Designing a minibinder for a bacterial Imm33-like domain-containing protein

The surface that the starting binder covers on this Imm33-like domain-containing protein is a set of strands bearing aromatic and charged side chains, bordered by a long loop and a helical stretch near the C-terminus. The binder, 67 residues in three helices, meets it mainly with helix 2.

Target sequence: MAFPASVIMAGKEQAAVGFEPSDHVCRRAGVLPSPVAPADKLGVSRQALSGEWPLNGVRLREDGTCGWYVWSGRTLSHDPDFFVPLHVEHLVEARPEVAPYLGLPPGWRFLLAPDHEDVWFDGSVLDGPNLV

Starting binder: MIDFKSMSFEELSDYMEKNIGSMSTREYRTVELLMVFHLAVFPLELEAEYGDNPEKFDQAYYEILAQ

The predicted pose of the binder on its target:
Amino acid sequence: MAFPASVIMAGKEQAAVGFEPSDHVCRRAGVLPSPVAPADKLGVSRQALSGEWPLNGVRLREDGTCGWYVWSGRTLSHDPDFFVPLHVEHLVEARPEVAPYLGLPPGWRFLLAPDHEDVWFDGSVLDGPNLV
Amino acid sequence: MIDFKSMSFEELSDYMEKNIGSMSTREYRTVELLMVFHLAVFPLELEAEYGDNPEKFDQAYYEILAQ
């Protein structure tokens, strides 16, 4: 059983732990988390599973998936199979670096590199391919 | 005044390639998002095909790992 993070006072122990994947990113962004579950479905590019950088993510508002689309590198190609369907747990297993960001609500995007982090809201995401 | 939303994926990709050296961050992010929208239709079609079949999702994962 996981314990809740405990409050640690000043000194050597500032905070017990930042082990909850989405809380510290959502806290910095000033938003309430929209949690994902391990069996939730998302779209992932094949290169994203191989350890390449940068990692990109965008969370669409969708029914039937958690809305995340994650890819790596700078190139998007018009392939029928560019995004493949996976469960969240498989993405996190292959790329644990994205886990803290997956709680960001629909409309949010991220760009990650080993020494760089961009996290931002983009209202155009909510306009999505499902709008006229 | 450029109407990126009316562009095909190929038109957006061509625009990106030709203008990458001069694009603002805002323009880059706009074009990138629209390209993603063209691609995102796929997981919805695969969701209709796969449904809640965990064996097909596991198979997709293992096929990617084998590459």

Every structure and every effect on binding described here is computed, not measured. Each trial alters the incumbent, the best design so far, and changes are carried forward only where stated. Changed residues are the binder's, and the partners they touch are the target's.

1. Is p.Glu47Gln/p.Asp58Leu tolerated without loss of affinity? Glu47 in helix 2 grazes target Lys41 and Gly64, while Asp58 in helix 3 has no lasting partner. Yes, predicted affinity is essentially unchanged. Gln47 still only skims the surface. The binder shifts and Leu58 meets Asp81, but binder Phe57 leaves Lys41, so gain and loss may cancel.

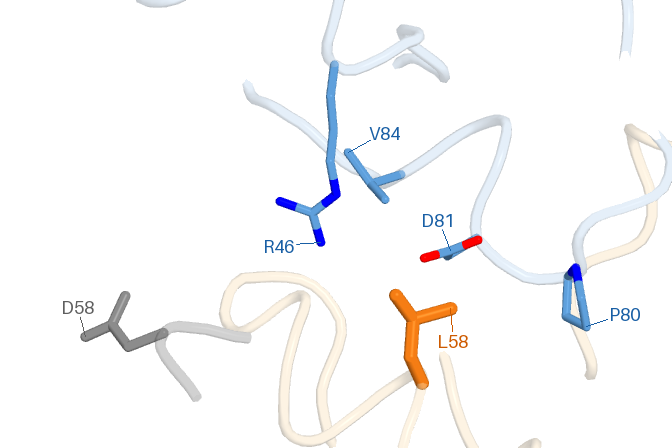
p.Asp58Leu, with the old binder overlaid on the new pose, the old side chain gray, the new one orange, and target Arg46, Pro80, Asp81 and Val84 blue. The close-ups each come from a single predicted structure, whose polar contacts are dashed; the text goes by what most predictions agree on, which may be fewer bonds.

2. Should p.Phe37Met/p.Leu39Asn be considered a downgrade? In helix 2, Phe37 lies against target Leu60, Val125, Gly128 and Pro129, and Leu39 against Leu76, His78, Phe82 and Phe83. Yes, it is a predicted downgrade. Met37 keeps only Val125 and Pro129. Asn39 keeps the phenylalanines and hydrogen-bonds to the Ser77 backbone. Reduced nonpolar contact may be the cost, though neither change can be blamed alone.

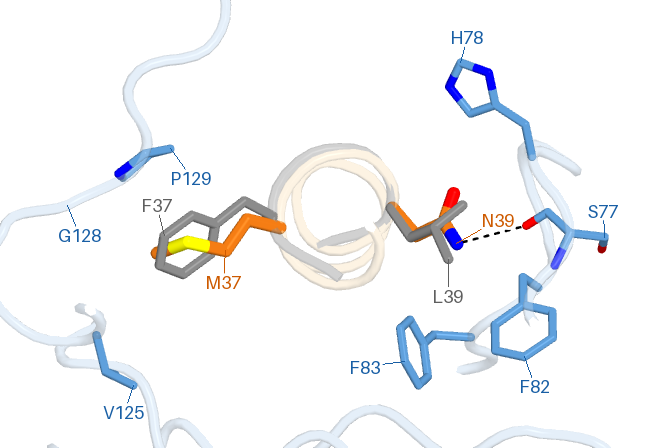
p.Phe37Met/p.Leu39Asn among target Ser77, Phe82, Phe83, Val125 and Pro129.

3. Is p.Tyr61Ile a gain, a loss or a wash? Tyr61, in helix 3, has no consistent target contact. The prediction is a wash. Ile61 reaches Pro85 and Leu86, and binder Leu65 meets Leu49, yet these added contacts bring no evident benefit.

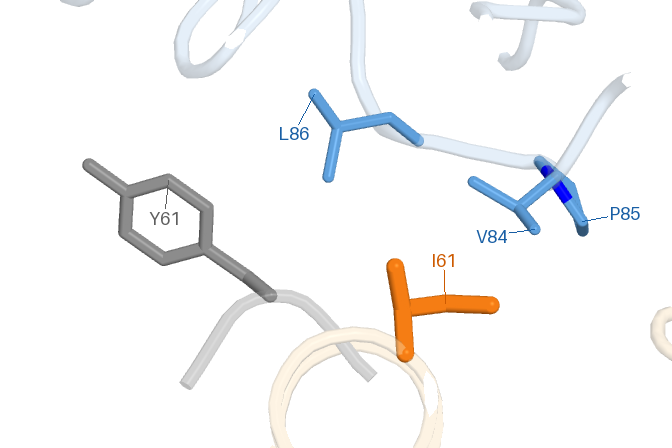
p.Tyr61Ile near target Val84, Pro85 and Leu86, with the old binder overlaid on the new pose.

4. Is binding better after p.Phe42Leu, or not? Binder Phe42, in helix 2, rests on Pro80 in the target's long loop. It is not better; computed binding stays about level. The leucine only brushes Tyr69, which suggests that the ring's contact with Pro80 contributes little.

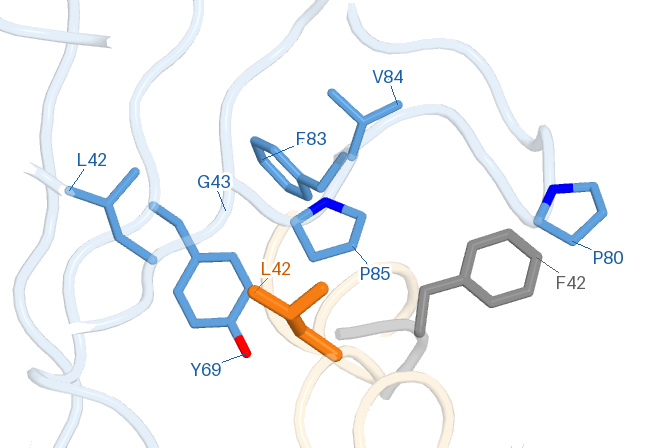
p.Phe42Leu beside target Tyr69, Pro80, Phe83 and Pro85.

5. Will the target be bound less tightly after p.Ala60Trp? Ala60, in helix 3, makes no regular contact with it. No, about equally tightly, by prediction. Trp60 lies against Arg46 and Val84, but its large ring may remain too exposed to add much.

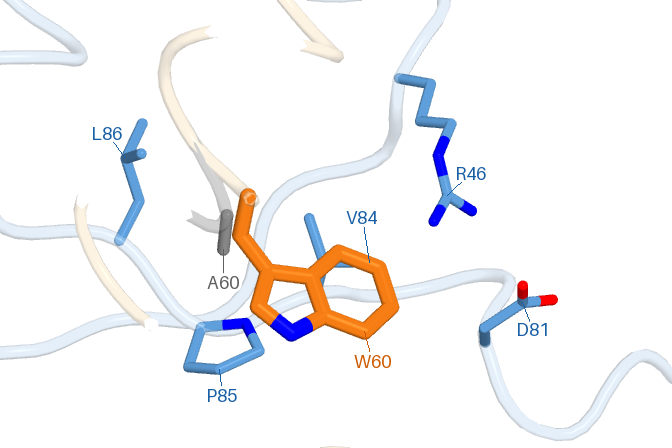
p.Ala60Trp with target Arg46, Asp81 and Val84.

6. Can the binder take p.Leu39Gly without losing affinity? Leu39 nestles among Leu76, His78, Phe82 and Phe83 of the target's loop. No, predicted affinity falls sharply. Gly39 hardly reaches Pro80, and the binder shifts. Binder Glu10 loses its hydrogen bond to His78, and binder Glu32 loses Trp71 and its salt bridge to Arg109, although binder Lys5 and Leu33 gain contacts. Glycine has no side chain and favors helices poorly, so it may unsettle helix 2.

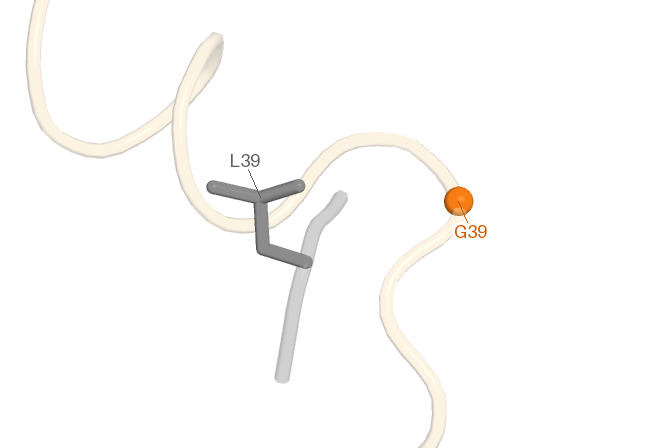
p.Leu39Gly, with the old binder overlaid on the new pose and no target residue near enough to draw.

7. Does p.Glu10Asp/p.Asp58Phe count as a step down from the incumbent? Glu10, in helix 1, touches and hydrogen-bonds to target His78, while Asp58 is unengaged. No, it is modelled as a lateral move. The shorter Asp10 keeps the hydrogen bond, which may be all this position needs, and Phe58 finds no stable partner.

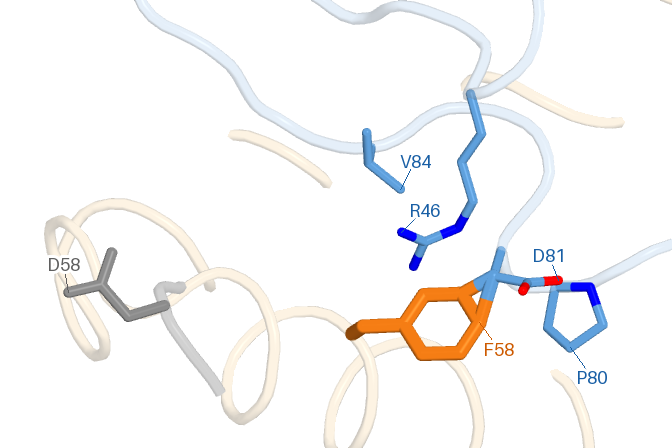
p.Asp58Phe near target Arg46, Pro80, Asp81 and Val84, with the old binder overlaid on the new pose.

8. A quick check on p.Met35Val, where the helix 2 methionine leans on target Leu76: gain, loss or wash? A predicted loss. Val35 still touches Leu76, but binder Phe9 loses Leu76 and Ser77, and binder Glu10 loses its hydrogen bond to His78. Binder Ser13 now bonds to His78, and binder Tyr28 to the Arg74 backbone. The short, branched valine may alter how helix 1 sits against the loop.

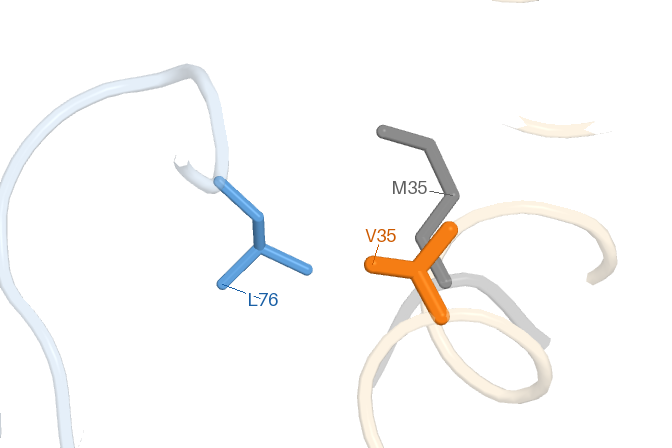
p.Met35Val next to target Leu76.

9. Does p.Leu39Ala improve binding, or not? This is again the leucine that contacts target Leu76, His78, Phe82 and Phe83. It does not; predicted binding is about the same. Ala39 retains only Phe83, which binder Val36 loses, and binder Phe42 gains target Leu42. Since helix-friendly alanine suffices, glycine's cost probably comes from flexibility or the loss of that last methyl group, more than from missing bulk.

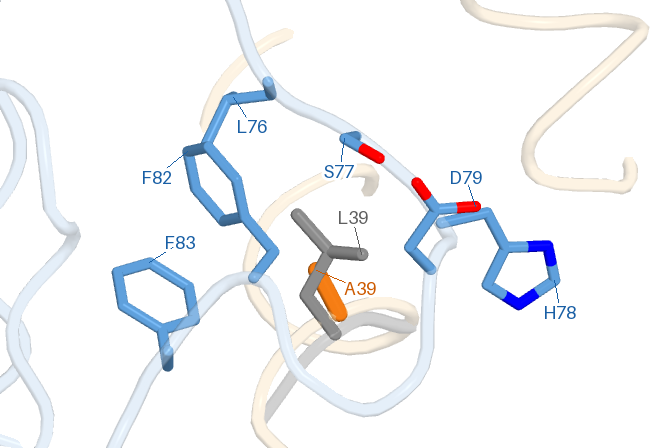
p.Leu39Ala facing target Leu76, His78, Phe82 and Phe83.

10. Will p.Phe37Lys/p.Phe42Tyr loosen the hold on the target? Phe37 covers Leu60, Val125, Gly128 and Pro129, and Phe42 touches Pro80. No, the computed hold is about as tight. Lys37 lies along Val125 and hydrogen-bonds to the backbone of Ser124, Val125 and Asp127, while Tyr42 keeps Pro80. The new bonds plausibly make up for the lost ring.

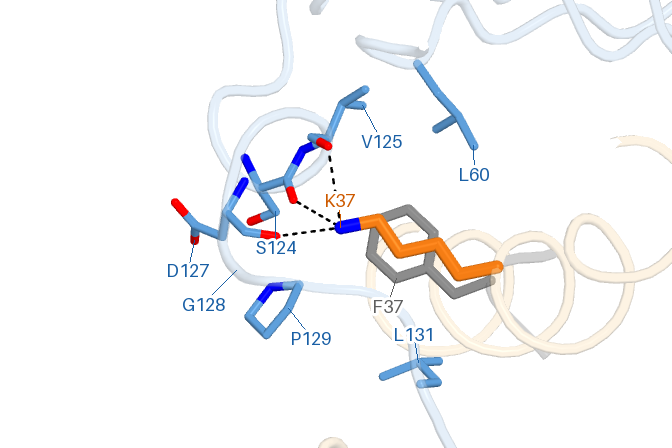
p.Phe37Lys with target Ser124, Val125, Asp127 and Pro129.

11. Is p.Leu33Trp accepted at no cost in affinity? Leu33, in helix 2, sits against target Ser124 and Val125. No, predicted affinity drops. Trp33 adds Val58 and Leu60, but binder Phe37, one turn along, loses Leu60 and Val125. The bulky indole appears to crowd its neighbor off their shared patch.

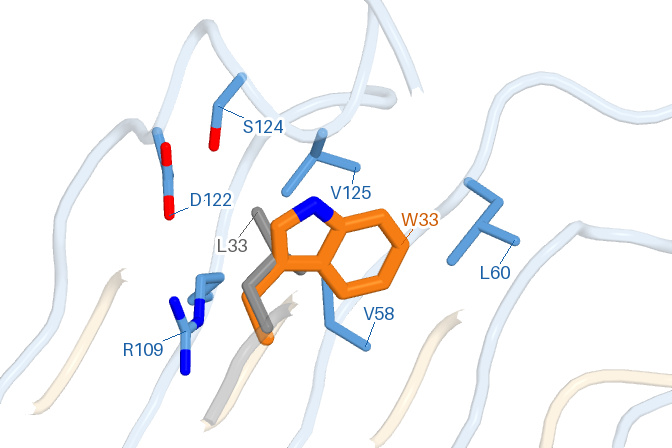
p.Leu33Trp among target Val58, Leu60, Ser124 and Val125.

12. Should we regard p.Leu33Glu, which replaces the same leucine on target Ser124 and Val125, as a downgrade? Yes, the prediction is a downgrade. Glu33 forms a salt bridge with Arg109 and a hydrogen bond with Ser124, but lies close to Asp122. Repulsion between the acids and the cost of stripping water from a charge probably outweigh these bonds and the contacts gained elsewhere.

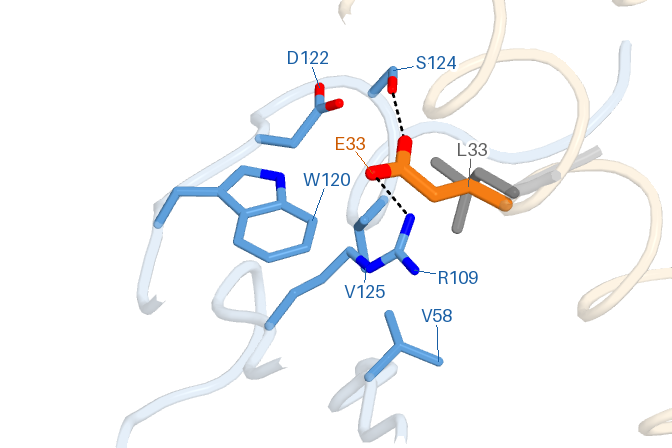
p.Leu33Glu among target Arg109, Asp122, Ser124 and Val125.

13. Gain, loss or wash for p.Gly51Asp? Gly51 sits in a binder loop with no persistent target contact. A computed wash. Asp51 is equally unengaged, so its charge probably stays in water.

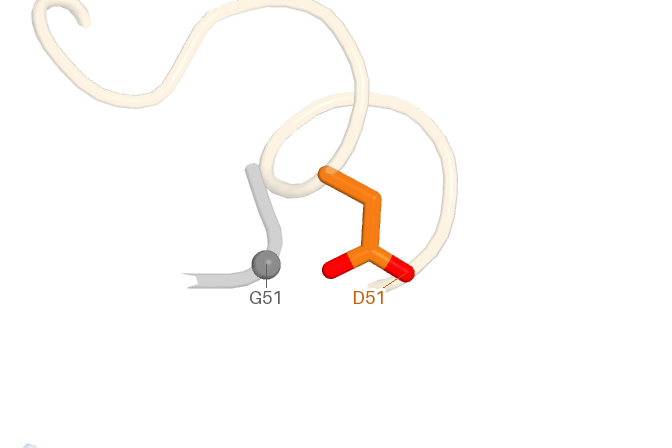
p.Gly51Asp, with no target residue near enough to draw.

14. Is binding any better with p.Phe42Tyr/p.Asp58Leu? Phe42 contacts target Pro80, and Asp58 has no fixed partner. No, it is predicted to be much the same. Tyr42 preserves the Pro80 contact and Leu58 just grazes His90, so the pair seems to bury little new surface.

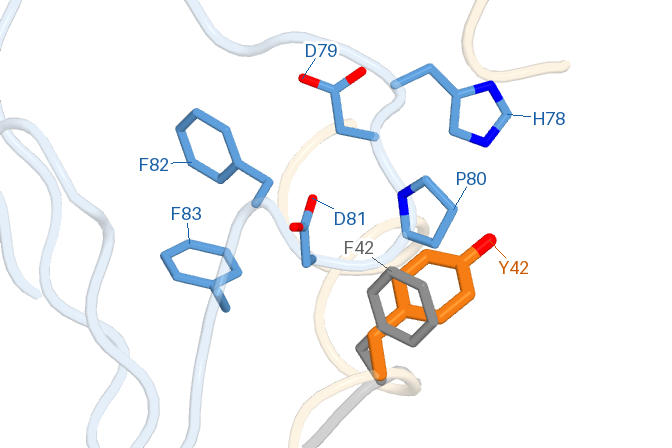
p.Phe42Tyr along the target loop from His78 to Phe83.

15. Will the target be held less tightly after p.Glu47Ile/p.Phe57Tyr? Glu47 skims target Lys41 and Gly64, while Phe57, in helix 3, rests on Lys41 and Pro85. No, far more tightly, by prediction, and this design becomes the incumbent. Ile47 settles against Lys41 and Pro85. Tyr57 keeps both and adds Leu86 and His87, and binder Tyr61 now reaches Leu49 and Glu93. Fuller packing around Pro85 and a better-seated helix 3 are likely reasons, but the credit cannot be divided between the changes.

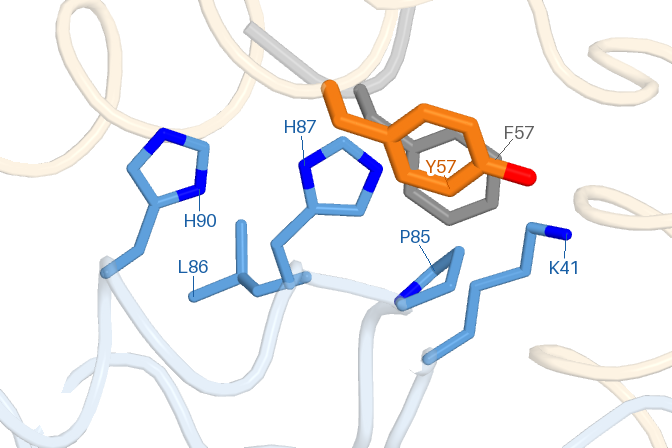
p.Phe57Tyr with target Lys41, Pro85, Leu86 and His87.

16. Does the incumbent tolerate p.Pro43His without loss of affinity? Pro43, within helix 2, touches target Tyr69, Phe83 and Pro85. Yes, predicted affinity even improves, and the change is carried forward. His43 keeps those partners, adds target Gly43 and hydrogen-bonds to the Phe83 backbone. Binder Phe37 and His38 gain Val132, and binder Phe42 gains His78. The new bond may help, as may removing a proline, which interrupts a helix's own hydrogen bonding.

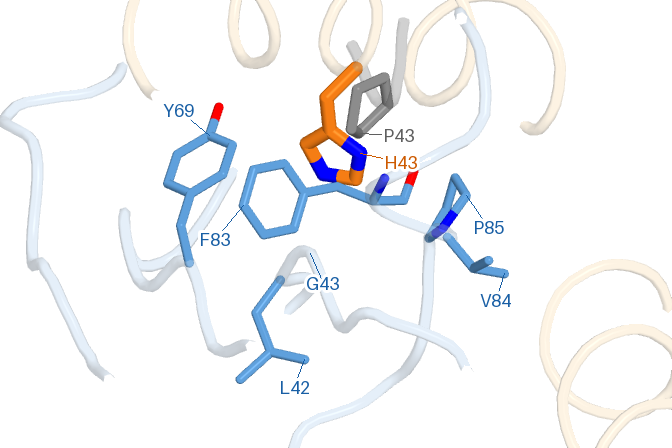
p.Pro43His with target Gly43, Tyr69, Phe83 and Pro85.

17. Is p.Phe37Val a downgrade from this incumbent? Phe37 now spans target Leu60, Val125, Gly128, Pro129 and Val132. No, it is predicted to be a sideways move. Val37 touches only Leu131 and Val132, while binder Leu34 picks up Leu131 and binder Leu44 meets Glu62. These alternative contacts may compensate for the smaller side chain.

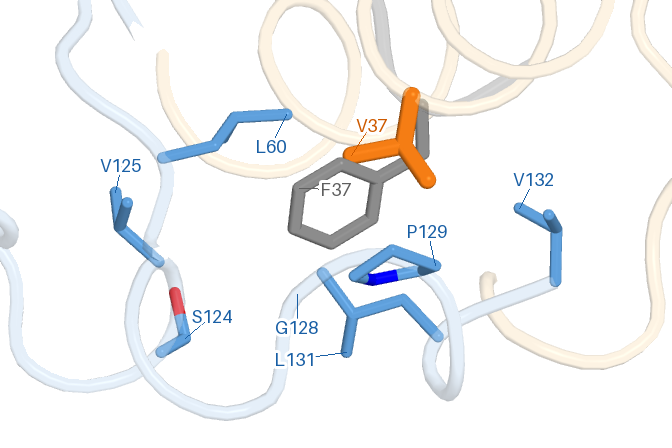
p.Phe37Val near target Val125, Pro129, Leu131 and Val132.

18. Is binding better after p.Tyr61Phe, or not? Tyr61 now lies against target Leu49, His90 and Glu93, and hydrogen-bonds to Glu93. It is not better; modelled binding holds roughly steady. Phe61 loses the bond but keeps those neighbors and adds Leu86, suggesting that the hydroxyl is dispensable.

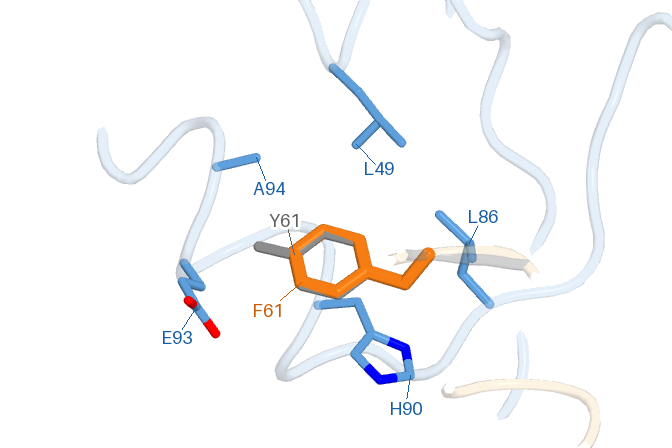
p.Tyr61Phe among target Leu49, Leu86, His90 and Glu93.

The best design overall comes from trial 16. It carries p.Pro43His/p.Glu47Ile/p.Phe57Tyr and is predicted to bind far better than the start, with a confidently modelled interface.

Final binder: MIDFKSMSFEELSDYMEKNIGSMSTREYRTVELLMVFHLAVFHLELIAEYGDNPEKYDQAYYEILAQ

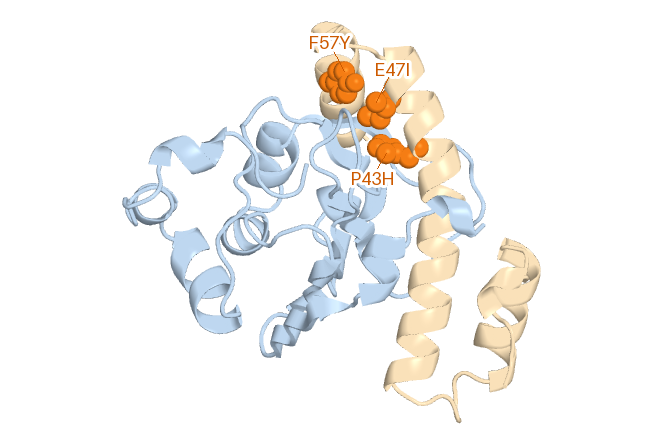
The whole final complex, with the target pale blue, the binder pale orange, and the side chains from p.Pro43His/p.Glu47Ile/p.Phe57Tyr as orange spheres.

The predictions favor a binder whose helix 2 lays a largely nonpolar face across target Trp71, Leu76, Phe83 and Val125. On that face they prefer leucine at 33, methionine at 35, and leucine or alanine at 39. Binder Val36 and the salt bridges from binder Arg29 and Glu32 to target Asp118 and Arg109 also belong to this interface, though no trial changes them. The predicted gains gather around target Pro85, with histidine at binder position 43 bonding to the target backbone, and isoleucine at 47 together with tyrosine at 57 extending the packing.

Binder positions 37, 42, 51, 58, 60 and 61 accept other side chains in the settings tried, and extra contacts there do not by themselves raise predicted affinity. The predictions argue against glycine at 39 most strongly, and also against tryptophan or glutamate at 33, valine at 35, and methionine at 37 combined with asparagine at 39.